# Minibinder substitutions against a phage-related amidase

The target was N-acetylmuramoyl-L-alanine amidase, a phage-related protein from Rhodospirillales.

Target sequence: MTDPFPILSMPGQNVPFAVPKRPVHVVFIHCSASDQAAHDDAAVIDQWHRRRGWRGIGYHVFIRGDGTIQRGRPLEDVPAAQAGHNSGSIALCLHGFHQFSPVQFDSLRRLADAMDAAYAAQGKRLRWRGHREVAAKLCPNFDYRVVLGLDAGGFRRPAVPALS

Starting binder sequence: VPLTPEEKEAFRLVDEIDNILNKGVKRGGLTRRDIRRVRRILRRLMREFPNNREIMVDVREAAGDHEFLLREQRAQ

Modelled complex:
Amino acid sequence: MTDPFPILSMPGQNVPFAVPKRPVHVVFIHCSASDQAAHDDAAVIDQWHRRRGWRGIGYHVFIRGDGTIQRGRPLEDVPAAQAGHNSGSIALCLHGFHQFSPVQFDSLRRLADAMDAAYAAQGKRLRWRGHREVAAKLCPNFDYRVVLGLDAGGFRRPAVPALS
Amino acid sequence: VPLTPEEKEAFRLVDEIDNILNKGVKRGGLTRRDIRRVRRILRRLMREFPNNREIMVDVREAAGDHEFLLREQRAQ
């Protein structure tokens, strides 16, 4: 039995990422809306979504409280995460509501670095947004703009290149 | 495991809150009627499902979303 939500990266490891064939312009950041350890798993999110009559987890990536990065919905599929804004997007989810760990934010940054680098190699930039930008929700309920270093347009500033 | 009829109704009421809040954001604020309806639904769900962990995750999130929107509305 293969793991339906395999670990993509442990804390501190490089994050593998391959650009999907479908067009993507924006990444939406979500939270699970729970601080409970029992809910800190993509499999639980998948179960919740299936119980609601959906095709399983709507997020492409889930970041656990310990910073482990799990694969969710296949990147080639449109997410089911932000109503009216799913097309052209990738959706990421951090476990938490009022409690988020520094290691989760480190993992989010490493994932964002990998995604931005992959799209930059194709001459493209990703816009990074929180769910609350398009819905009346607190989600993701942390300061993702500061965590990700976003400018006013929602774009991450490039890393300073090593020129020597 | 399928939702019971009670759980289906609870999630339908949570969806109603989400719709009310989204319409309020698009319109520029919640009306007094919106606020009363959201509060009525939240009180009902908290009273009827206090020990349902799955419903209460959504209820607590919706309550927080409502309070945040009200604070944003007053700060304008």

All structures and binding effects described here were computed, and none were measured.

## E54T

The E54T change was predicted to hurt binding, so the starting design remained the incumbent. E54, in binder helix 3, had rested against target W48 and R51 and formed a salt bridge with R51. Threonine is shorter and uncharged, and probably could replace neither role, although the candidate could not be placed reliably enough to tell.

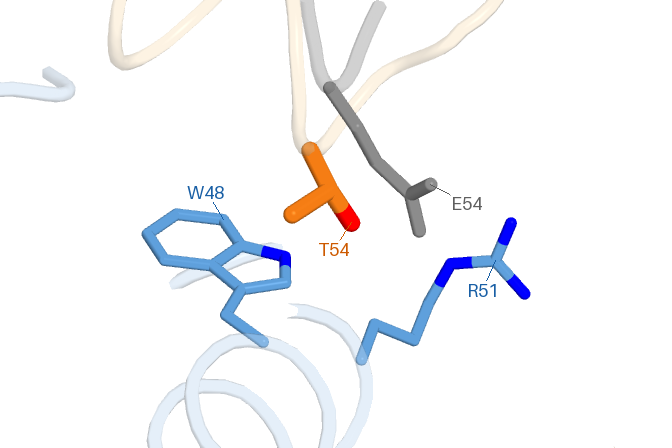
E54T beside target W48 and R51, with the old side chain in gray, the new one in orange and target residues in blue. Here and below, any dashes link polar atoms that lie close in one sampled model; the text goes by what most predictions agree on, which may be fewer bonds.

## L3N

Once L3N was introduced, predicted binding became weaker, and the substitution was dropped. L3, in the binder's N-terminal loop, had lain against target R51. The candidate's binding mode was uncertain, but a small polar amide plausibly covers the hydrocarbon part of arginine less well than leucine does.

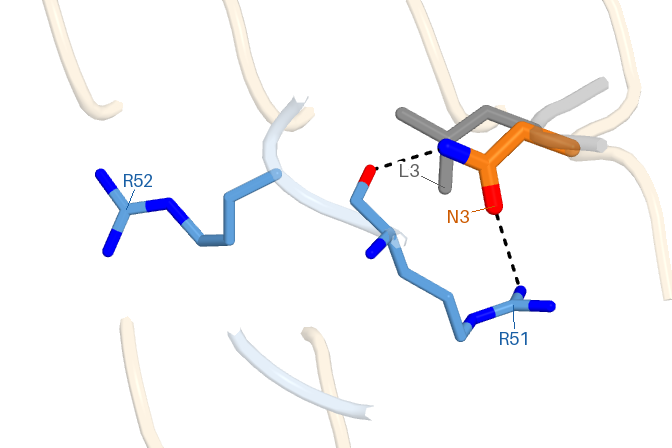
L3N with target R51 and R52.

## L3Q

As modelled, L3Q was a loss for binding, and the binder kept L3. Glutamine reaches further than asparagine, yet it also gave no dependable arrangement on the target. This suggested that the contact with target R51 needed nonpolar surface as well as reach.

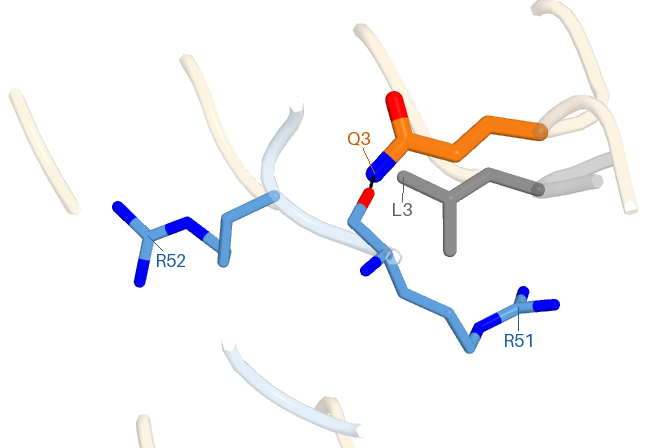
L3Q with target R51 and R52.

## D65E

Swapping in D65E left a weaker predicted binder, so the incumbent stood. D65, in binder helix 3, had sat against target K137, paired with its charge and hydrogen-bonded to the backbone of target L138. Glutamate keeps the charge, so its extra methylene may have spoiled this geometry. Its own contacts remained unresolved.

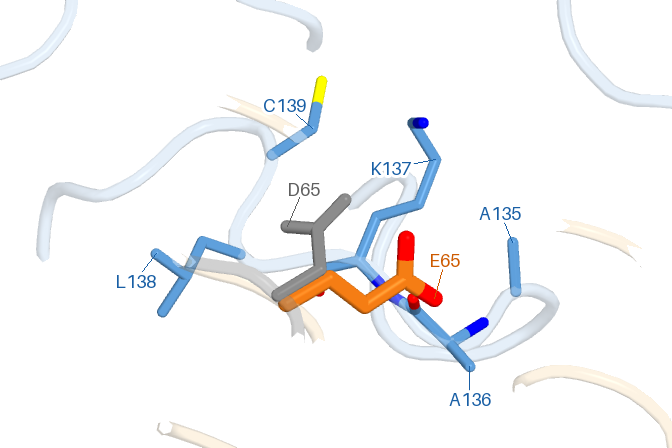
D65E laid onto the earlier design's pose, with target A135 through C139.

## F11N

The computed effect of F11N on binding was negative, and it was not retained. F11, in binder helix 1, had leaned on target R52. An aromatic ring offers arginine a broad surface that asparagine lacks, a likely explanation even though the candidate yielded no trustworthy complex.

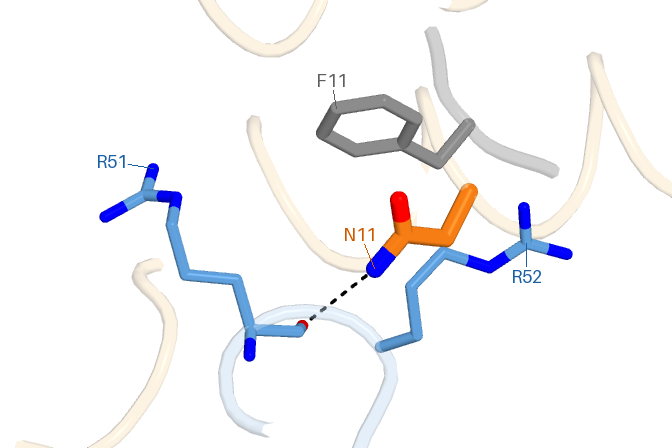
F11N near target R51 and R52.

## F68K

F68K was flagged as probably tighter than the incumbent in the predictions, and it was carried forward. At this position in binder helix 3, both phenylalanine and lysine lay against target L138, so the contacts did not explain the gain. Lysine's methylenes may have served the leucine while its charged tip suited a partly exposed site.

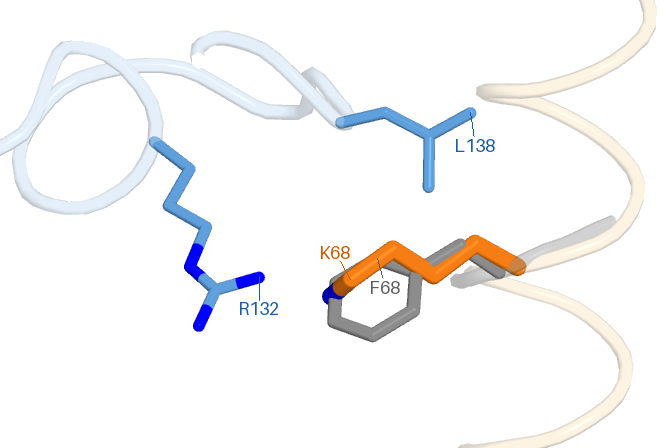
F68K with target R132 and L138.

## K68I

The K68I change was predicted to hurt binding badly, and K68 stayed. The binder's lysine had contacted target L138, whereas the isoleucine candidate had no well-defined placement. Hydrophobicity alone was apparently insufficient, perhaps because a short, β-branched side chain could not reach the leucine from the helix.

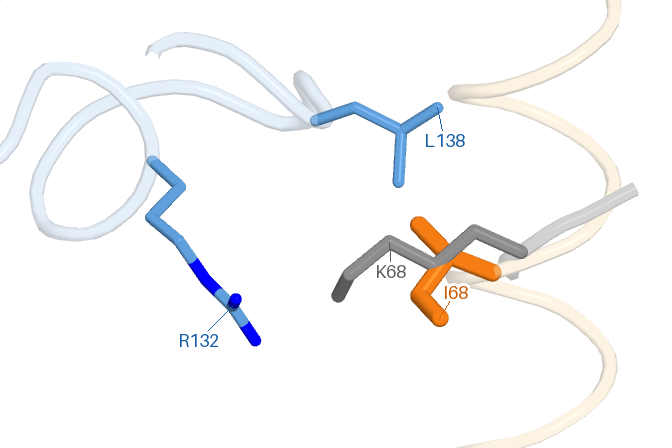
K68I with target R132 and L138.

## E61Q

With E61Q introduced, the binder became weaker in the model, and the incumbent held. E61, in binder helix 3, had nestled against target A33 and F97 while forming a salt bridge with target K137. Glutamine has nearly the same shape, which pointed to the missing charge as the cause, though the new contacts could not be established.

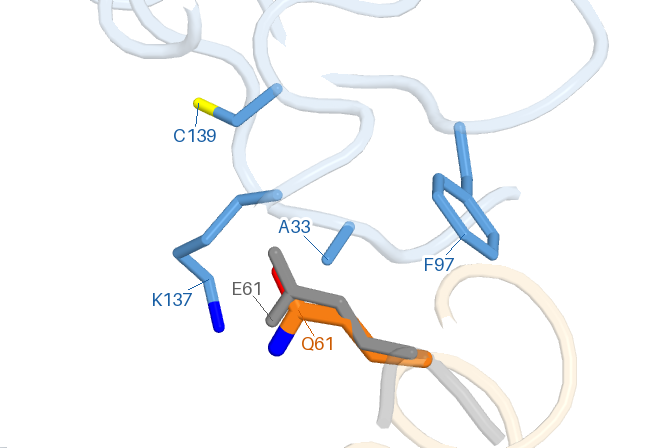
E61Q among target A33, F97, K137 and C139.

## R60I

Judging by the prediction, R60I was a large loss for binding, and it was discarded. R60, in binder helix 3, had only grazed target F97, and the candidate could not be positioned with confidence. So faint a contact did not account for the size of the loss.

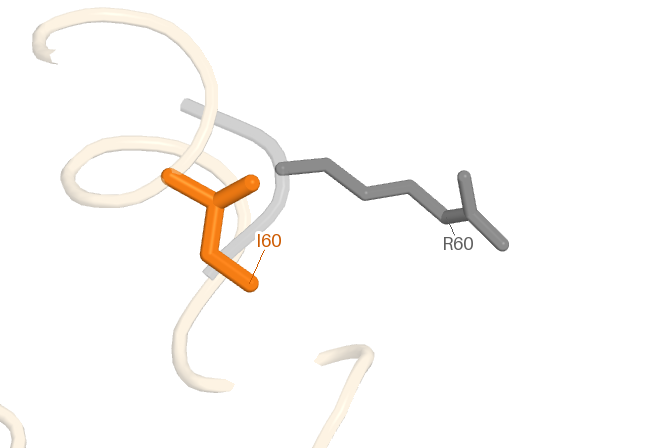
R60I laid onto the earlier design's pose, with no target residue close enough to be drawn.

## L21Y

Swapping in L21Y left a far weaker predicted binder, so L21 was kept. This leucine in binder helix 1 had made only glancing contact with target A136. The bulkier tyrosine may have crowded that target loop or disturbed the binder's own helices, but without a reliable complex the cause stayed open.

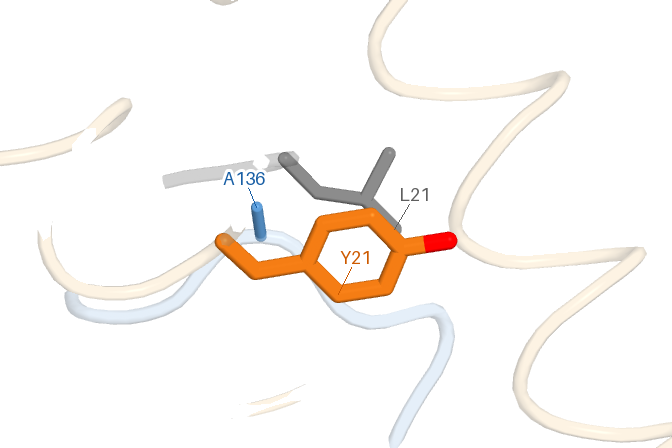
L21Y near target A136.

## V25M

The modelled effect of V25M on binding was positive, and it joined F68K in the incumbent. V25, in binder helix 1, had touched target A136. Methionine kept that contact and extended it to target A135. Its longer, flexible nonpolar side chain probably covered these small alanines more fully than valine could.

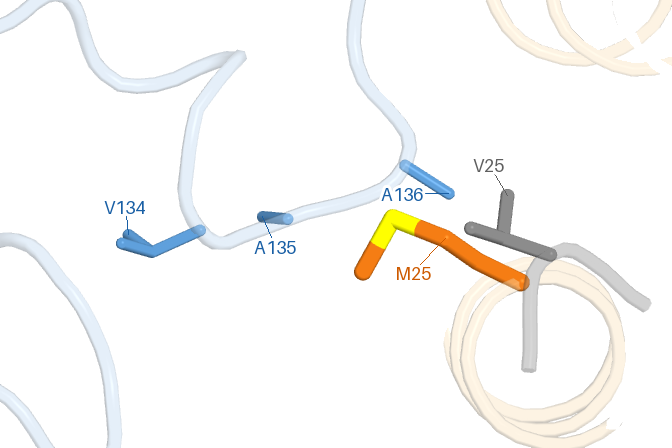
V25M alongside target V134, A135 and A136.

## D65P

D65P was flagged as probably far looser than the incumbent in the predictions, and it was rejected. Proline lacks the carboxylate through which binder D65 had engaged target K137 and the L138 backbone. It also tends to break helices, so distortion of helix 3 may have added to the damage. No credible bound arrangement emerged to confirm this.

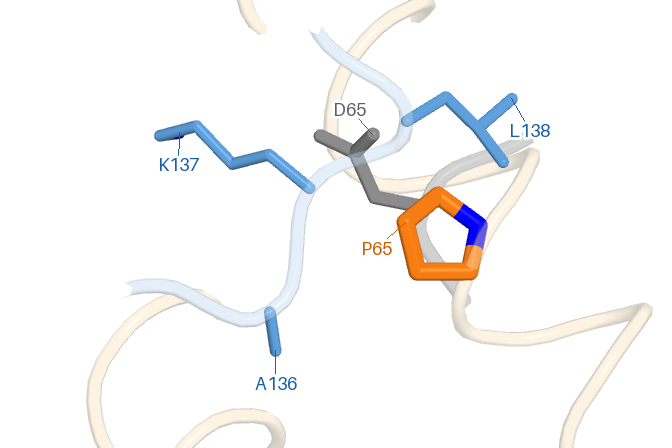
D65P with target A136, K137 and L138.

## L3Y

The L3Y change was predicted to be about neutral for binding, and the incumbent kept L3. Tyrosine lay against target R51 as leucine had, consistent with a need for a sizeable nonpolar surface. However, binder E7 and E54 both lost their salt bridges to R51, which may have offset any benefit from the ring.

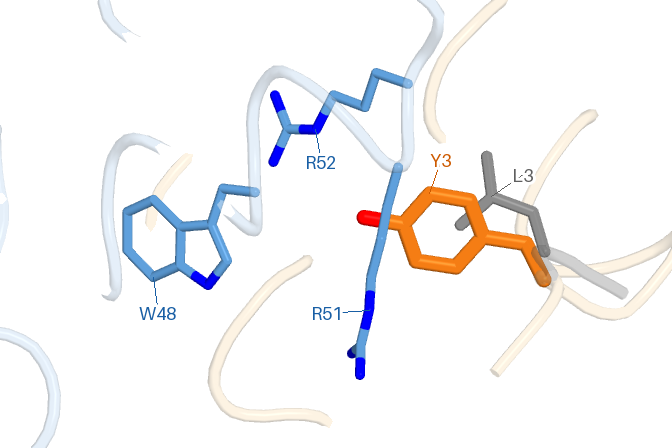
L3Y with target W48, R51 and R52.

## R53D

Once R53D was introduced, predicted binding became much tighter, and this candidate became the incumbent. R53, in binder helix 3, had merely brushed target Q36. Aspartate instead settled against target H39 and hydrogen-bonded to it, a pairing that suits a carboxylate and a histidine ring. Removing a positive charge near the target's arginine-bearing helix may also have helped. The gain came despite the loss of the salt bridge between binder D15 and target R52.

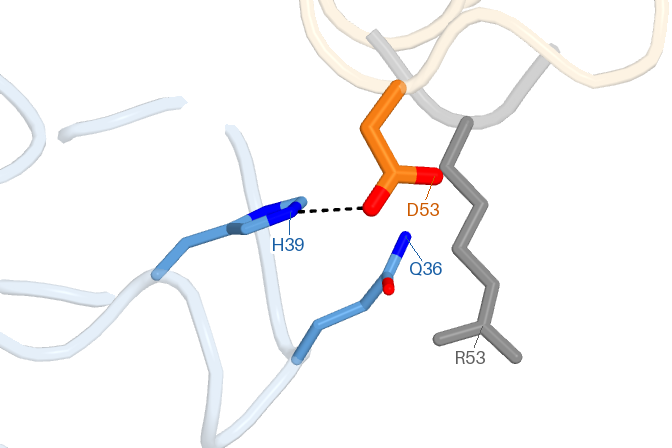
R53D with target Q36 and H39.

## V1L

As computed, V1L was a non-event for binding, and it was not adopted. Valine and leucine at the binder's N-terminus both made a backbone hydrogen bond to target R51. A contact made through the main chain would be expected to depend little on the side chain.

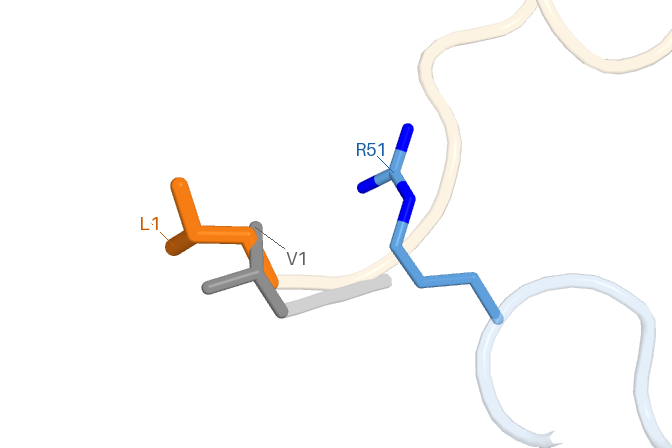
V1L beside target R51.

## D58A

Swapping in D58A left a binder predicted to be about as good as the incumbent, which kept D58. This aspartate in binder helix 3 had formed a salt bridge with target R52, while alanine made no lasting target contact. Binder D15 regained its own bridge to R52, suggesting that one acid could stand in for the other.

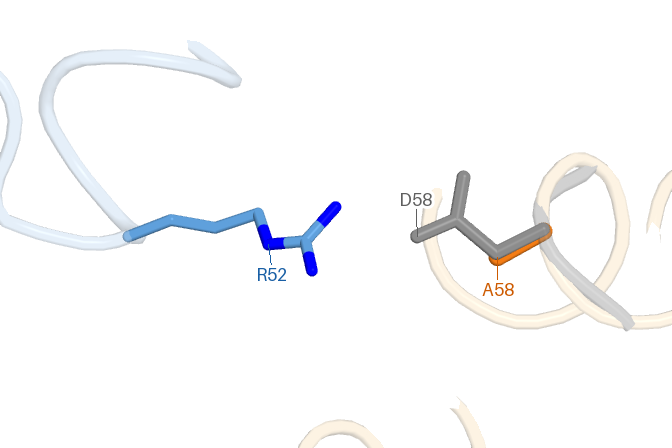
D58A beside target R52.

## V25M+R53D+F68K

The best design overall carried V25M+R53D+F68K. It was predicted to bind far better than the starting design, and its interface was modelled with confidence.

Final binder sequence: VPLTPEEKEAFRLVDEIDNILNKGMKRGGLTRRDIRRVRRILRRLMREFPNNDEIMVDVREAAGDHEKLLREQRAQ

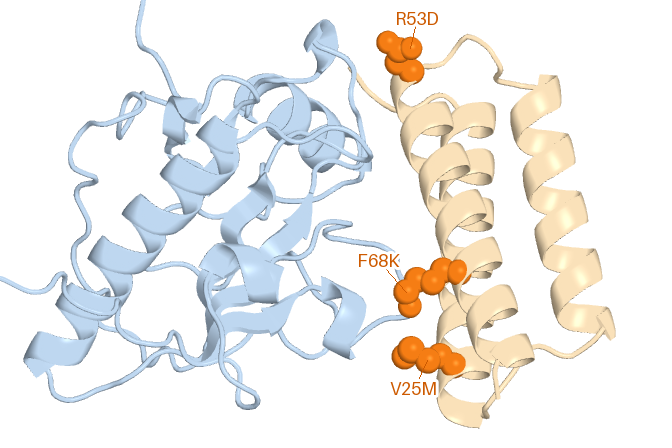
The whole final complex, with the target in pale blue, the binder in pale orange and the side chains of V25M+R53D+F68K as orange spheres.

## What the predictions favored

The predictions favored acidic binder residues facing the target's basic and polar groups, chiefly from helix 3. Binder D53 engaged target H39, E54 paired with target R51, and E61 and D65 converged on target K137. Both charge and reach appeared to matter, since threonine at 54, glutamine at 61 and even glutamate at 65 lowered predicted binding.

Nonpolar surface surrounded these pairs. The favored binder residues were leucine or tyrosine at 3 against target R51, phenylalanine at 11 against target R52, methionine at 25 over target A135 and A136, and a long, flexible lysine at 68 against target L138. Binder V57 sat against target A33, S34 and W48, and binder N22 hydrogen-bonded to the target's A136 backbone, but neither was varied. Binder position 1 tolerated leucine, and 58 tolerated alanine with D15 available to meet target R52.

On the binder, the predictions argued against polar amides at 3, asparagine at 11, isoleucine at 68 and proline at 65. They also strongly disfavored R60I and L21Y, so a residue with little target contact was not necessarily free to change.